# A nanobody against an acyl carrier protein

An isoleucine near the end of a helix, with an arginine beside it and another a turn earlier, marks this site on an acyl carrier protein from Hyphomicrobiales. The binder is a nanobody. All structures and changes in binding described here come from computation, not from experiment.

Target sequence: MSTSTTKLADIIREALELPDTYPADKLMYSETPGWDSLAHMRIVAAVEEHFNIMMELDDITDFSDYDKGRAILIRHGV

Starting nanobody: EVQLVESGGGLVQAGGSLRLSCVASGIIVEDYNLAWYRQPPGNERDWVATIMKTSTTYADSVKGRFTVSRDNAKNTLYLQMNSLEPEDTATYYCWDADDNIWGQGTLVTVSS

A model of the two together, with the target as the first chain:
Amino acid sequence: MSTSTTKLADIIREALELPDTYPADKLMYSETPGWDSLAHMRIVAAVEEHFNIMMELDDITDFSDYDKGRAILIRHGV
Amino acid sequence: EVQLVESGGGLVQAGGSLRLSCVASGIIVEDYNLAWYRQPPGNERDWVATIMKTSTTYADSVKGRFTVSRDNAKNTLYLQMNSLEPEDTATYYCWDADDNIWGQGTLVTVSS
Repeated sequence: MSTSTTKLADIIREALELPDTYPADKLMYSETPGWDSLAHMRIVAAVEEHFNIMMELDDITDFSDYDKGRAILIRHGV
Repeated sequence: EVQLVESGGGLVQAGGSLRLSCVASGIIVEDYNLAWYRQPPGNERDWVATIMKTSTTYADSVKGRFTVSRDNAKNTLYLQMNSLEPEDTATYYCWDADDNIWGQGTLVTVSS
């Protein structure tokens, strides 16, 4: 399993102050506790820093859940 | 040992079509996050398309012309390329994003 898959969930969990065991498939913008627009930009910044990528506006807008985040990473080759 | 083997590349005239195959072993293509990338001569690898269990997405430059599909019985990923243009000339790679495994690539040349 790729370390990118594991790390993405950890970044979101840490930004939202969720337990390490919070299910990755339940990580959803505006549904997961604390994932509002401010937290969203913190998550984006943490992802950009960790993976050394620059998310485009369309990426940021499309990043609505863990699976969408994984797809964004894949299109950036990480 | 995961292996990905691309095939189906070749020379085609602009406006033509070509279908690439990526035969996988060591993984089940139905369950994995897989992508097509391409590397134009003298350039970096560019993302082409991603297929996940939940979605299929495409780079803007290929939307409406390229289609990704799976044949689970043959454990194979396909890239159907239509309306090809010289700018599509590249070595095409299949990528297992979950294991970070690349195929060896297949060359597509589109002549004007």

Numbering runs sequentially along each chain and follows no antibody scheme. The isoleucine is target I74, and binder N33, T50, W95 and A97 all rest against it at the start. Binder Y37 hydrogen-bonds to the backbone of target I74, R75 and G77. Binder W47 lies against target R75, binder M52 meets target A71, and binder D98 forms a salt bridge with target R70.

Every mutation is in the binder, and each variant is compared with the parent sequence, meaning the best design so far.

## The loops around target I74

How would binding shift if the binder took on T54S/D99N?

Result: It would probably not shift. In CDR2, T54 only grazes target D67, and serine makes no lasting contact. In CDR3, D99 has no regular partner, and asparagine just brushes target S2. Both positions seem peripheral, and the parent sequence stays.

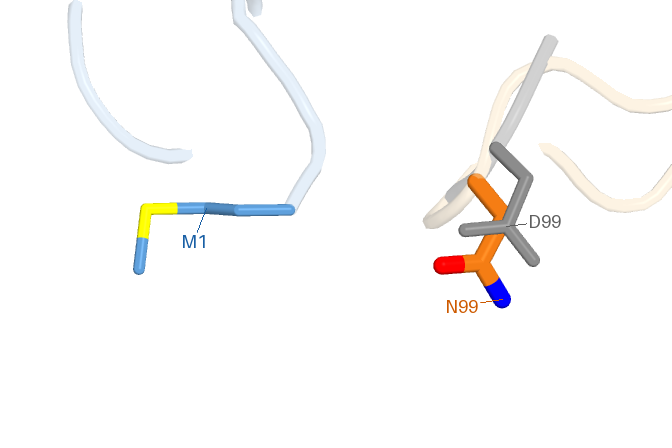
D99N near target M1, with the old side chain in gray, the new one in orange and the target in blue. Each close-up shows one of several predicted models, with close polar atoms joined by dashes; only those that persist from model to model count as bonds in the text.

Should you prioritize A35V/T50S?

Result: No, predicted binding falls sharply. In the parent sequence, A35 of CDR1 lightly touches target I74, while T50 of CDR2 sits against it. The variant has no reliable docked structure. Valine may crowd the isoleucine, or serine may offer it too little nonpolar surface.

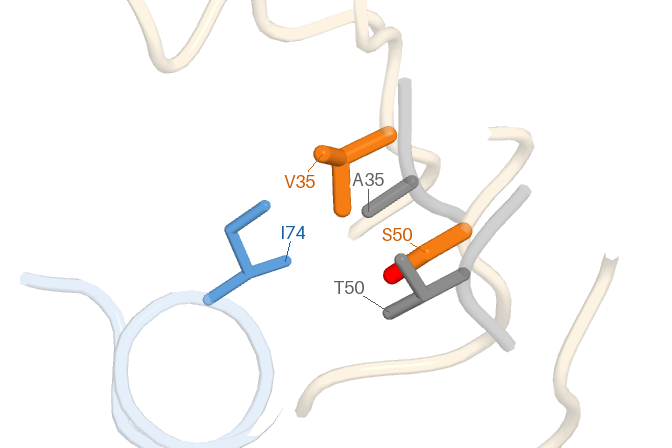
T50S and A35V beside target I74.

Does A35I/W95M leave the binder better or worse than the parent sequence?

Result: Much worse, by prediction. The broad ring of W95 in CDR3 covers target I74, G77 and V78, a surface that flexible methionine may struggle to match. Position 35 also grows again. No convincing complex emerges, and either mutation could be responsible.

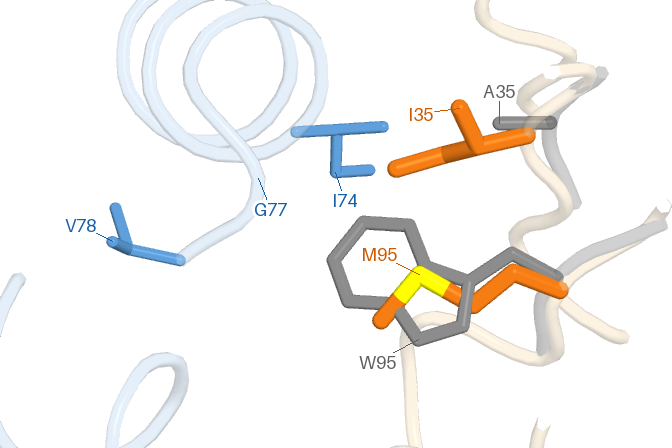
W95M and A35I with target I74, G77 and V78.

Does N33S/D99L weaken or strengthen the association?

Result: It is predicted to weaken it greatly. N33 in CDR1 leans on target I74, which the shorter serine may not reach, and leucine puts a greasy group where D99 has no steady contact. With the binder's placement now uncertain, these explanations remain guesses.

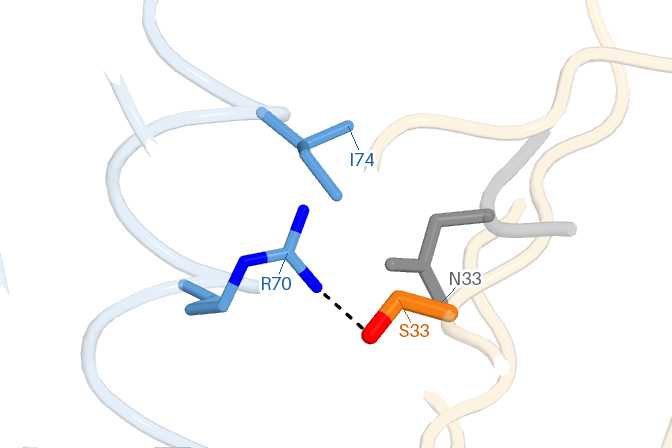
N33S with target R70 and I74.

Would T50S/A97F make the binder better?

Result: Probably not; it looks far worse. T50 and A97, the latter in CDR3, both contact target I74, and the variant shrinks one while enlarging the other. It finds no dependable position on the target. T50S now appears in two poor variants, so the phenylalanine cannot be judged separately.

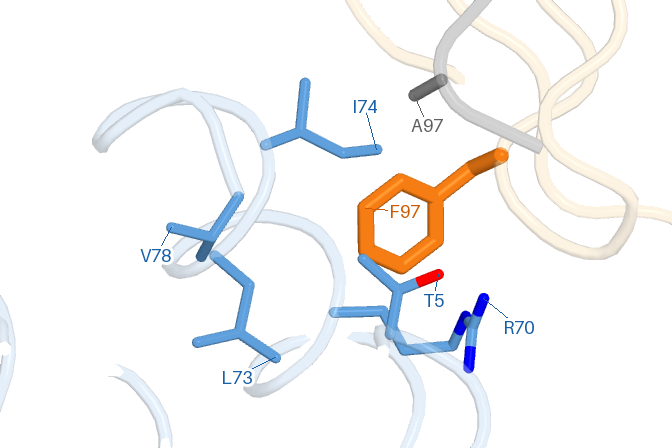
A97F among target T5, R70, L73, I74 and V78.

Does T50V/D98Y affect how the binder binds?

Result: It seems to: predicted binding drops steeply. Valine keeps the shape of T50 beside target I74 but lacks its hydroxyl, and tyrosine removes the charge that pairs D98 with target R70. Losing that pair or adding a bulky ring could matter, but the modelled complex is too uncertain to say.

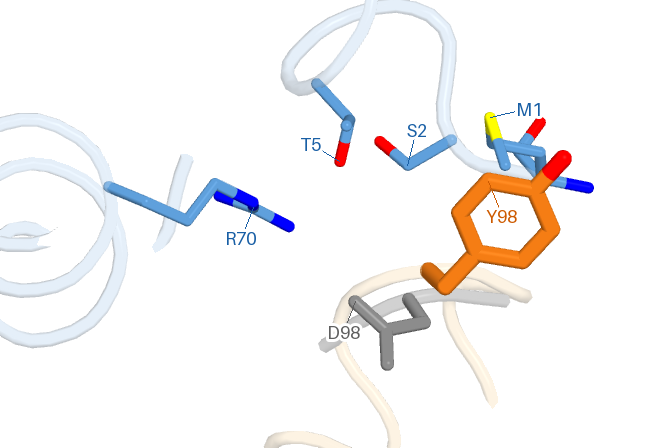
D98Y near target M1, S2, T5 and R70.

## CDR1 and CDR2, between the target's arginines

How would binding shift with N33D/T50L/T57D?

Result: It would probably strengthen. D33 keeps the contact that asparagine makes with target I74 and adds a salt bridge to target R70. L50 reaches further than threonine, spanning target A71, I74 and R75. In CDR2, T57 has no steady partner, whereas D57 pairs with target R75. Binder M52 also comes to rest on target I74.

The chemistry is complementary, with an acid for each arginine and a hydrophobic side chain between them, though no mutation can take sole credit. This variant becomes the parent sequence.

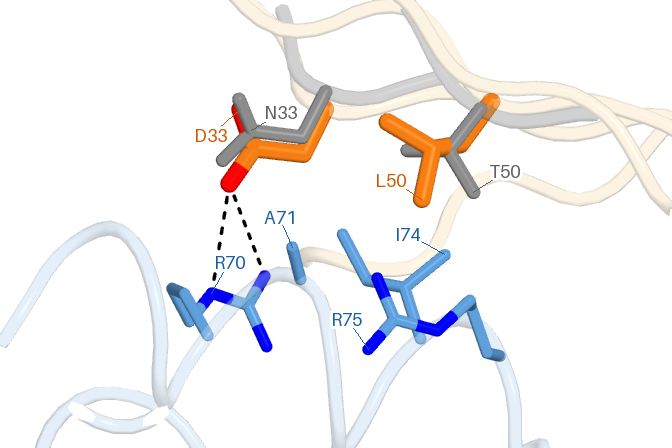
T50L and N33D with target R70, A71, I74 and R75.

Is D33Y/D57N/D99N worth prioritizing?

Result: No, binding is expected to fall a long way. The variant gives up the acids that pair with target R70 and R75, and it docks without confidence. D99 only skims target S2, and D99N was part of a neutral variant earlier, so the changes at 33 and 57 are the likelier cause.

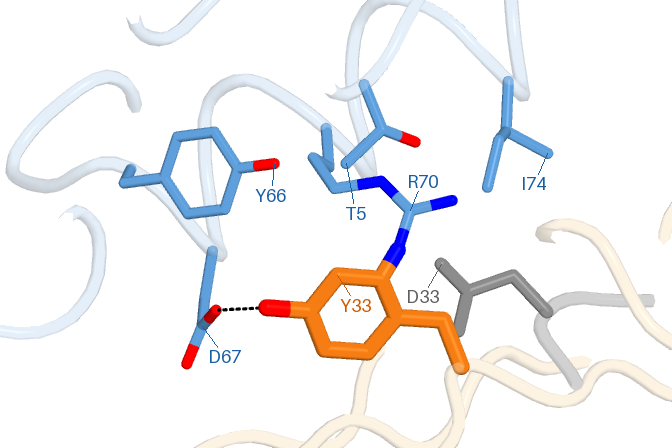
D33Y among target T5, Y66, D67, R70 and I74.

Is the binder better or worse with D33Y/W95F/D99T?

Result: Far worse, as modelled, with no trustworthy complex. D57 remains this time, but tyrosine again removes the charge facing target R70. Phenylalanine also offers a smaller ring than W95 to target I74, G77 and V78. Both seem more consequential than the change at the marginal position 99.

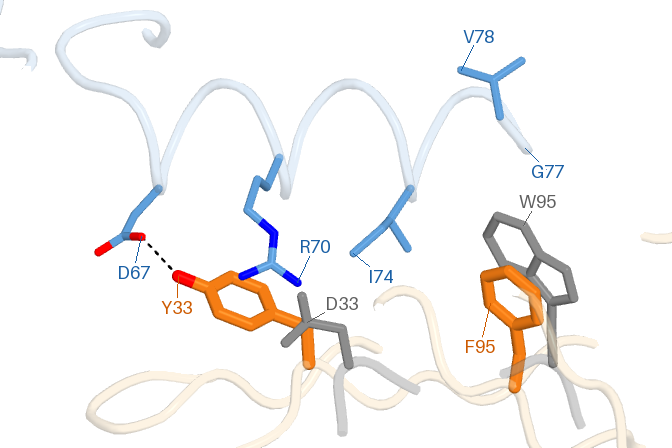
D33Y and W95F with target D67, R70, I74, G77 and V78.

## CDR3 and the target's first residues

Does V29I/A97F weaken or strengthen the association?

Result: It is predicted to strengthen it. A97 touches only target I74, but F97 fits against target S4, R70, L73 and I74, where the two ends of the chain come together. Binder Y37 gains packing on target G77, while binder D33 loses its contact with target I74 and binder M52 loses one with target R70.

Position 29 in CDR1 has no steady contact before or after, so the ring is the likelier contributor, although it is not tested alone. Its earlier poor showing may reflect T50S or the different parent sequence. Both mutations are carried forward.

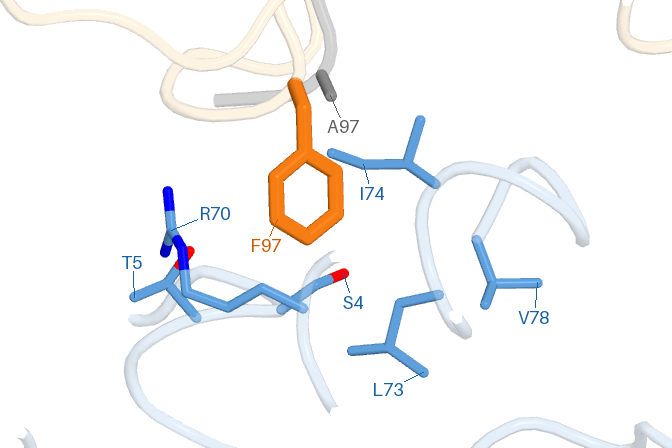
A97F with target S4, T5, R70, L73, I74 and V78.

Would T54H/D98Q make the binder better?

Result: Probably, yes. Position 54 makes no lasting contact with either side chain, and Q98 trades the salt bridge with target R70 for glancing contacts with target T3 and T5. Binder D33 regains target I74 and binder M52 regains target R70, while binder Y37 and L50 lose their packing on target G77 and R75, respectively.

These contacts do not clearly explain the gain. They do suggest that the acid at 98 is dispensable when D33 already pairs with the same arginine. This variant is the new parent sequence.

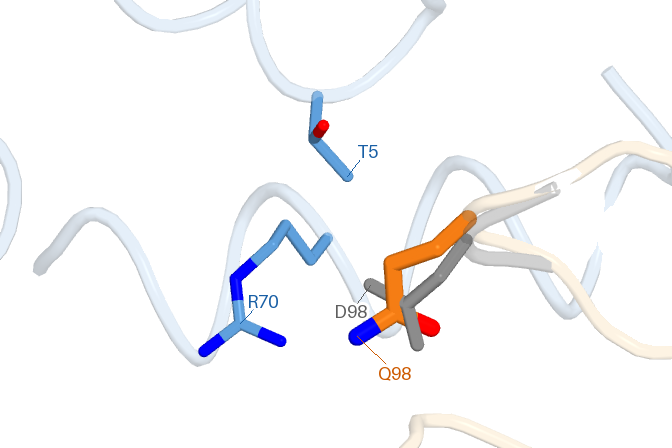
D98Q near target T5 and R70.

## The face of the target helix

Does D33S/L50Q/D57E affect how the binder binds?

Result: It seems to: modelled binding weakens severely. The parent sequence uses these positions to engage target R70, A71, I74 and R75, but the variant docks elsewhere. S33 meets target P33, Q50 hydrogen-bonds to and lies against target Y22, and E57 pairs with target K26 while sitting near the like charge of target E31. New contacts need not mean progress when the original ones are lost, and the parent sequence is kept.

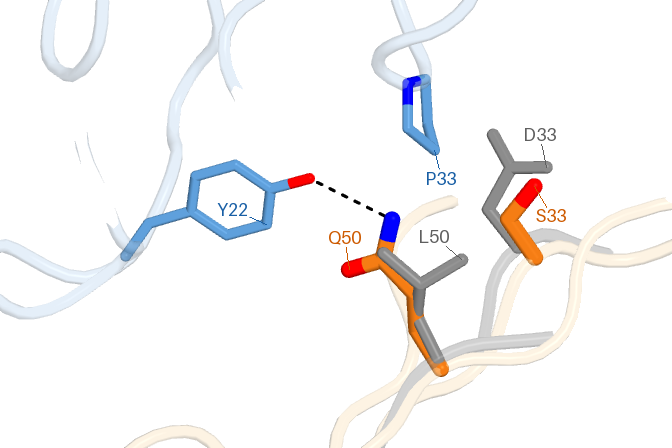
L50Q and D33S with target Y22 and P33.

How would binding shift with A35W/W95F?

Result: It would likely weaken a great deal, and no clear binding arrangement appears. A35 already brushes target I74, so tryptophan probably lacks room there. The smaller ring at 95 may also cover less of target I74, G77 and V78. Moving bulk between these positions does not seem to preserve the fit.

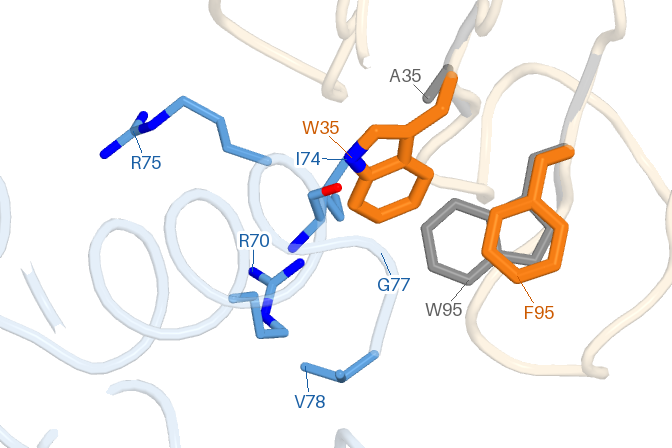
W95F and A35W with target R70, I74, R75, G77 and V78.

Should L50K/F97L be a priority?

Result: No, predicted binding is far lower, and the docking is unresolved. L50 rests on target A71 and I74, and lysine would bring a positive charge to this nonpolar patch near two arginines. F97 now contacts target S4, T5, R70, L73 and I74, a spread that leucine may be unable to cover.

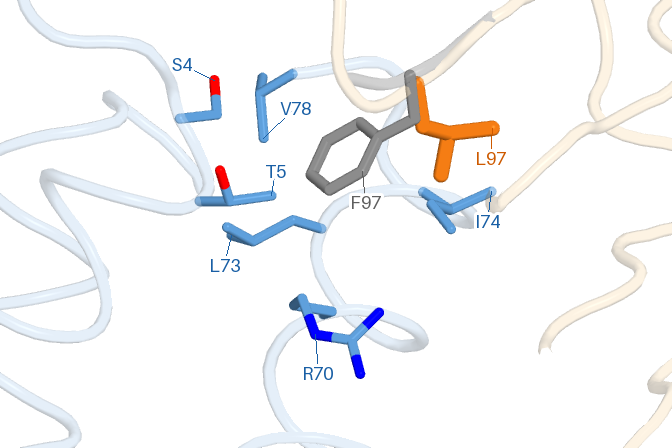
F97L among target S4, T5, R70, L73, I74 and V78.

Does L50F/D57H leave the binder better or worse?

Result: Much worse, according to the prediction. Phenylalanine is hydrophobic like L50, but its rigid ring may not fit against target A71 and I74. Histidine also gives up the negative charge that D57 presents to target R75. Without a credible complex, the two effects cannot be separated.

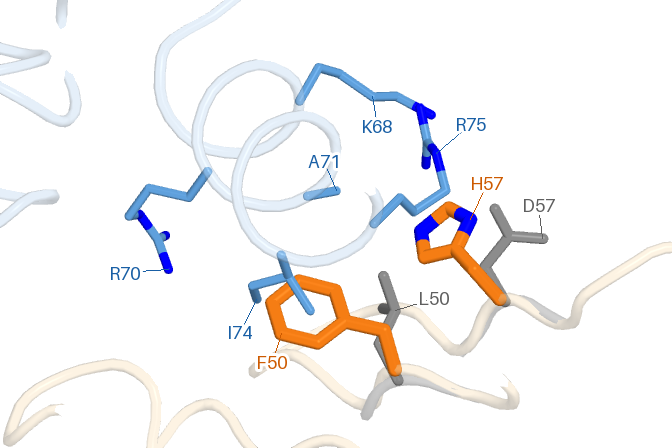
L50F and D57H with target K68, R70, A71, I74 and R75.

## The pocket beside target L73

Does L50T/F97A weaken or strengthen the association?

Result: It is expected to weaken it. Both positions revert to their starting residues and still touch target I74. However, T50 loses target A71, and A97 loses target S4, T5, R70 and L73. The acids at 33 and 57 are unchanged, so the comparison supports a contribution from the larger hydrophobic side chains as a pair.

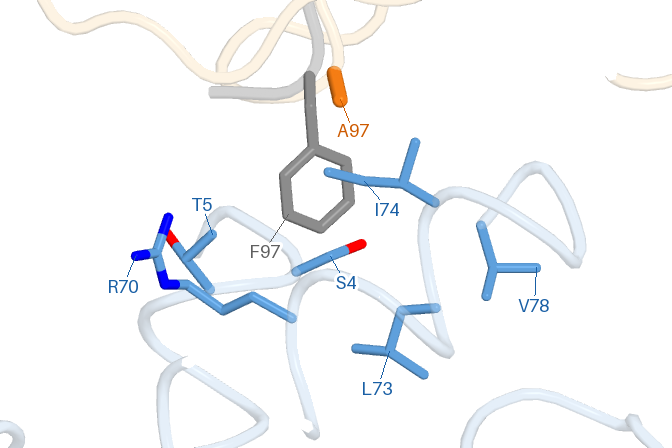
F97A with target S4, T5, R70, L73, I74 and V78.

Would A35R/F97W improve the binder?

Result: Probably not; it looks far worse and has no well-defined placement. Arginine puts a long, charged side chain where alanine just reaches target I74. Tryptophan may overfill the space that F97 occupies between target S4, T5, R70, L73 and I74.

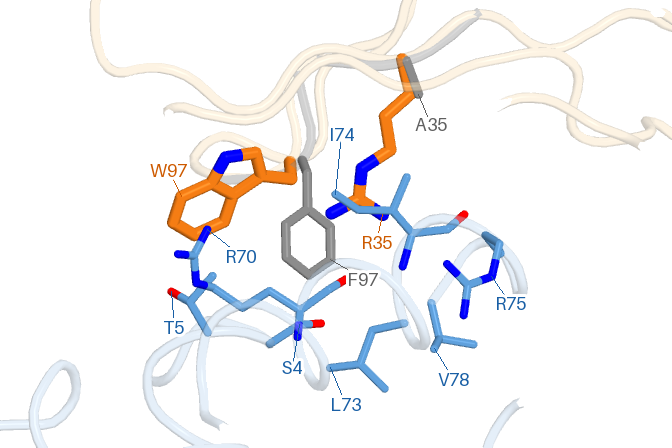
F97W and A35R with target S4, T5, R70, L73, I74, R75 and V78.

Does D33S/L50I/F97Y affect binding?

Result: It appears to: computed binding falls heavily, and the complex becomes uncertain. Serine cannot keep the salt bridge to target R70. Isoleucine branches closer to the backbone than leucine, which may spoil the fit on target A71 and I74, and tyrosine adds a hydroxyl to the ring beside target L73. Any of these could contribute.

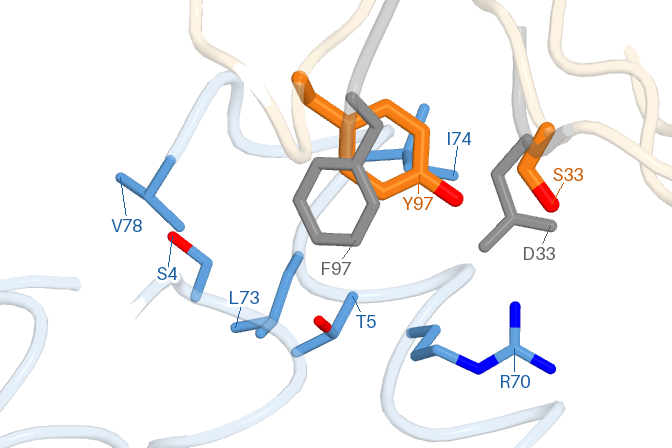
F97Y and D33S with target S4, T5, R70, L73, I74 and V78.

How would binding shift if the binder took on M52K/F97I?

Result: It would likely weaken greatly. M52 in CDR2 lies across target D67, R70 and A71. Lysine might pair with the aspartate, but it would also approach the arginine's like charge. Isoleucine lacks the flat face that F97 presents to its pocket. No reliable structure settles which matters more, and the parent sequence stands.

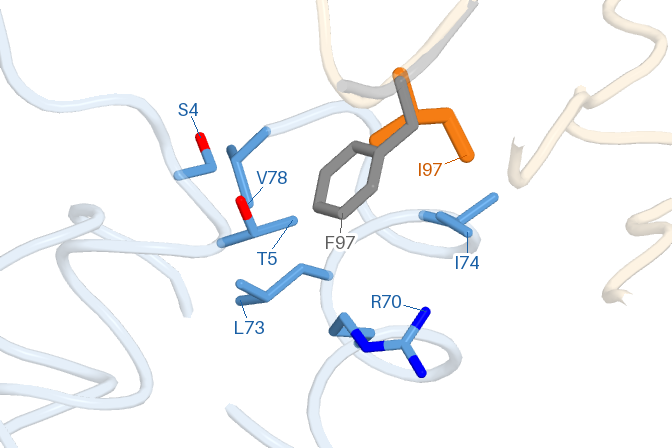
F97I among target S4, T5, R70, L73, I74 and V78.

## The whole interface

The best design is the T54H/D98Q variant, which carries V29I/N33D/T50L/T54H/T57D/A97F/D98Q relative to the start. It is predicted to bind far better than the starting nanobody, and its interface is modelled with confidence.

Final nanobody: EVQLVESGGGLVQAGGSLRLSCVASGIIIEDYDLAWYRQPPGNERDWVALIMKHSTDYADSVKGRFTVSRDNAKNTLYLQMNSLEPEDTATYYCWDFQDNIWGQGTLVTVSS

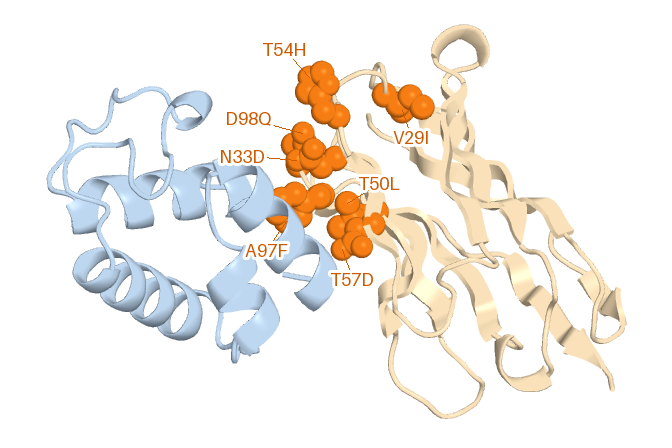
The final complex, with the target in pale blue, the binder in pale orange and the side chains that differ from the start as orange spheres.

The predictions favor a close-fitting hydrophobic surface around target I74. On the binder, that means leucine at 50, tryptophan at 95 to cover target G77 and V78, and phenylalanine at 97 to reach target L73 and the start of the chain. They also favor aspartates at binder positions 33 and 57, facing target R70 and R75. Binder Y37 supplies hydrogen bonds to the target backbone, while binder W47 and M52 complete the packing. Binder positions 29, 54, 98 and 99 make little or no contact in the final design.

The predictions argue against enlarging binder A35, removing either paired aspartate, replacing binder W95, or placing positive charge near the target's arginines. Even similar side chains at binder positions 50 and 97 appear only in poorer variants. Because mutations are always tested together, these preferences are inferences from combinations, and whether any design really binds remains unknown.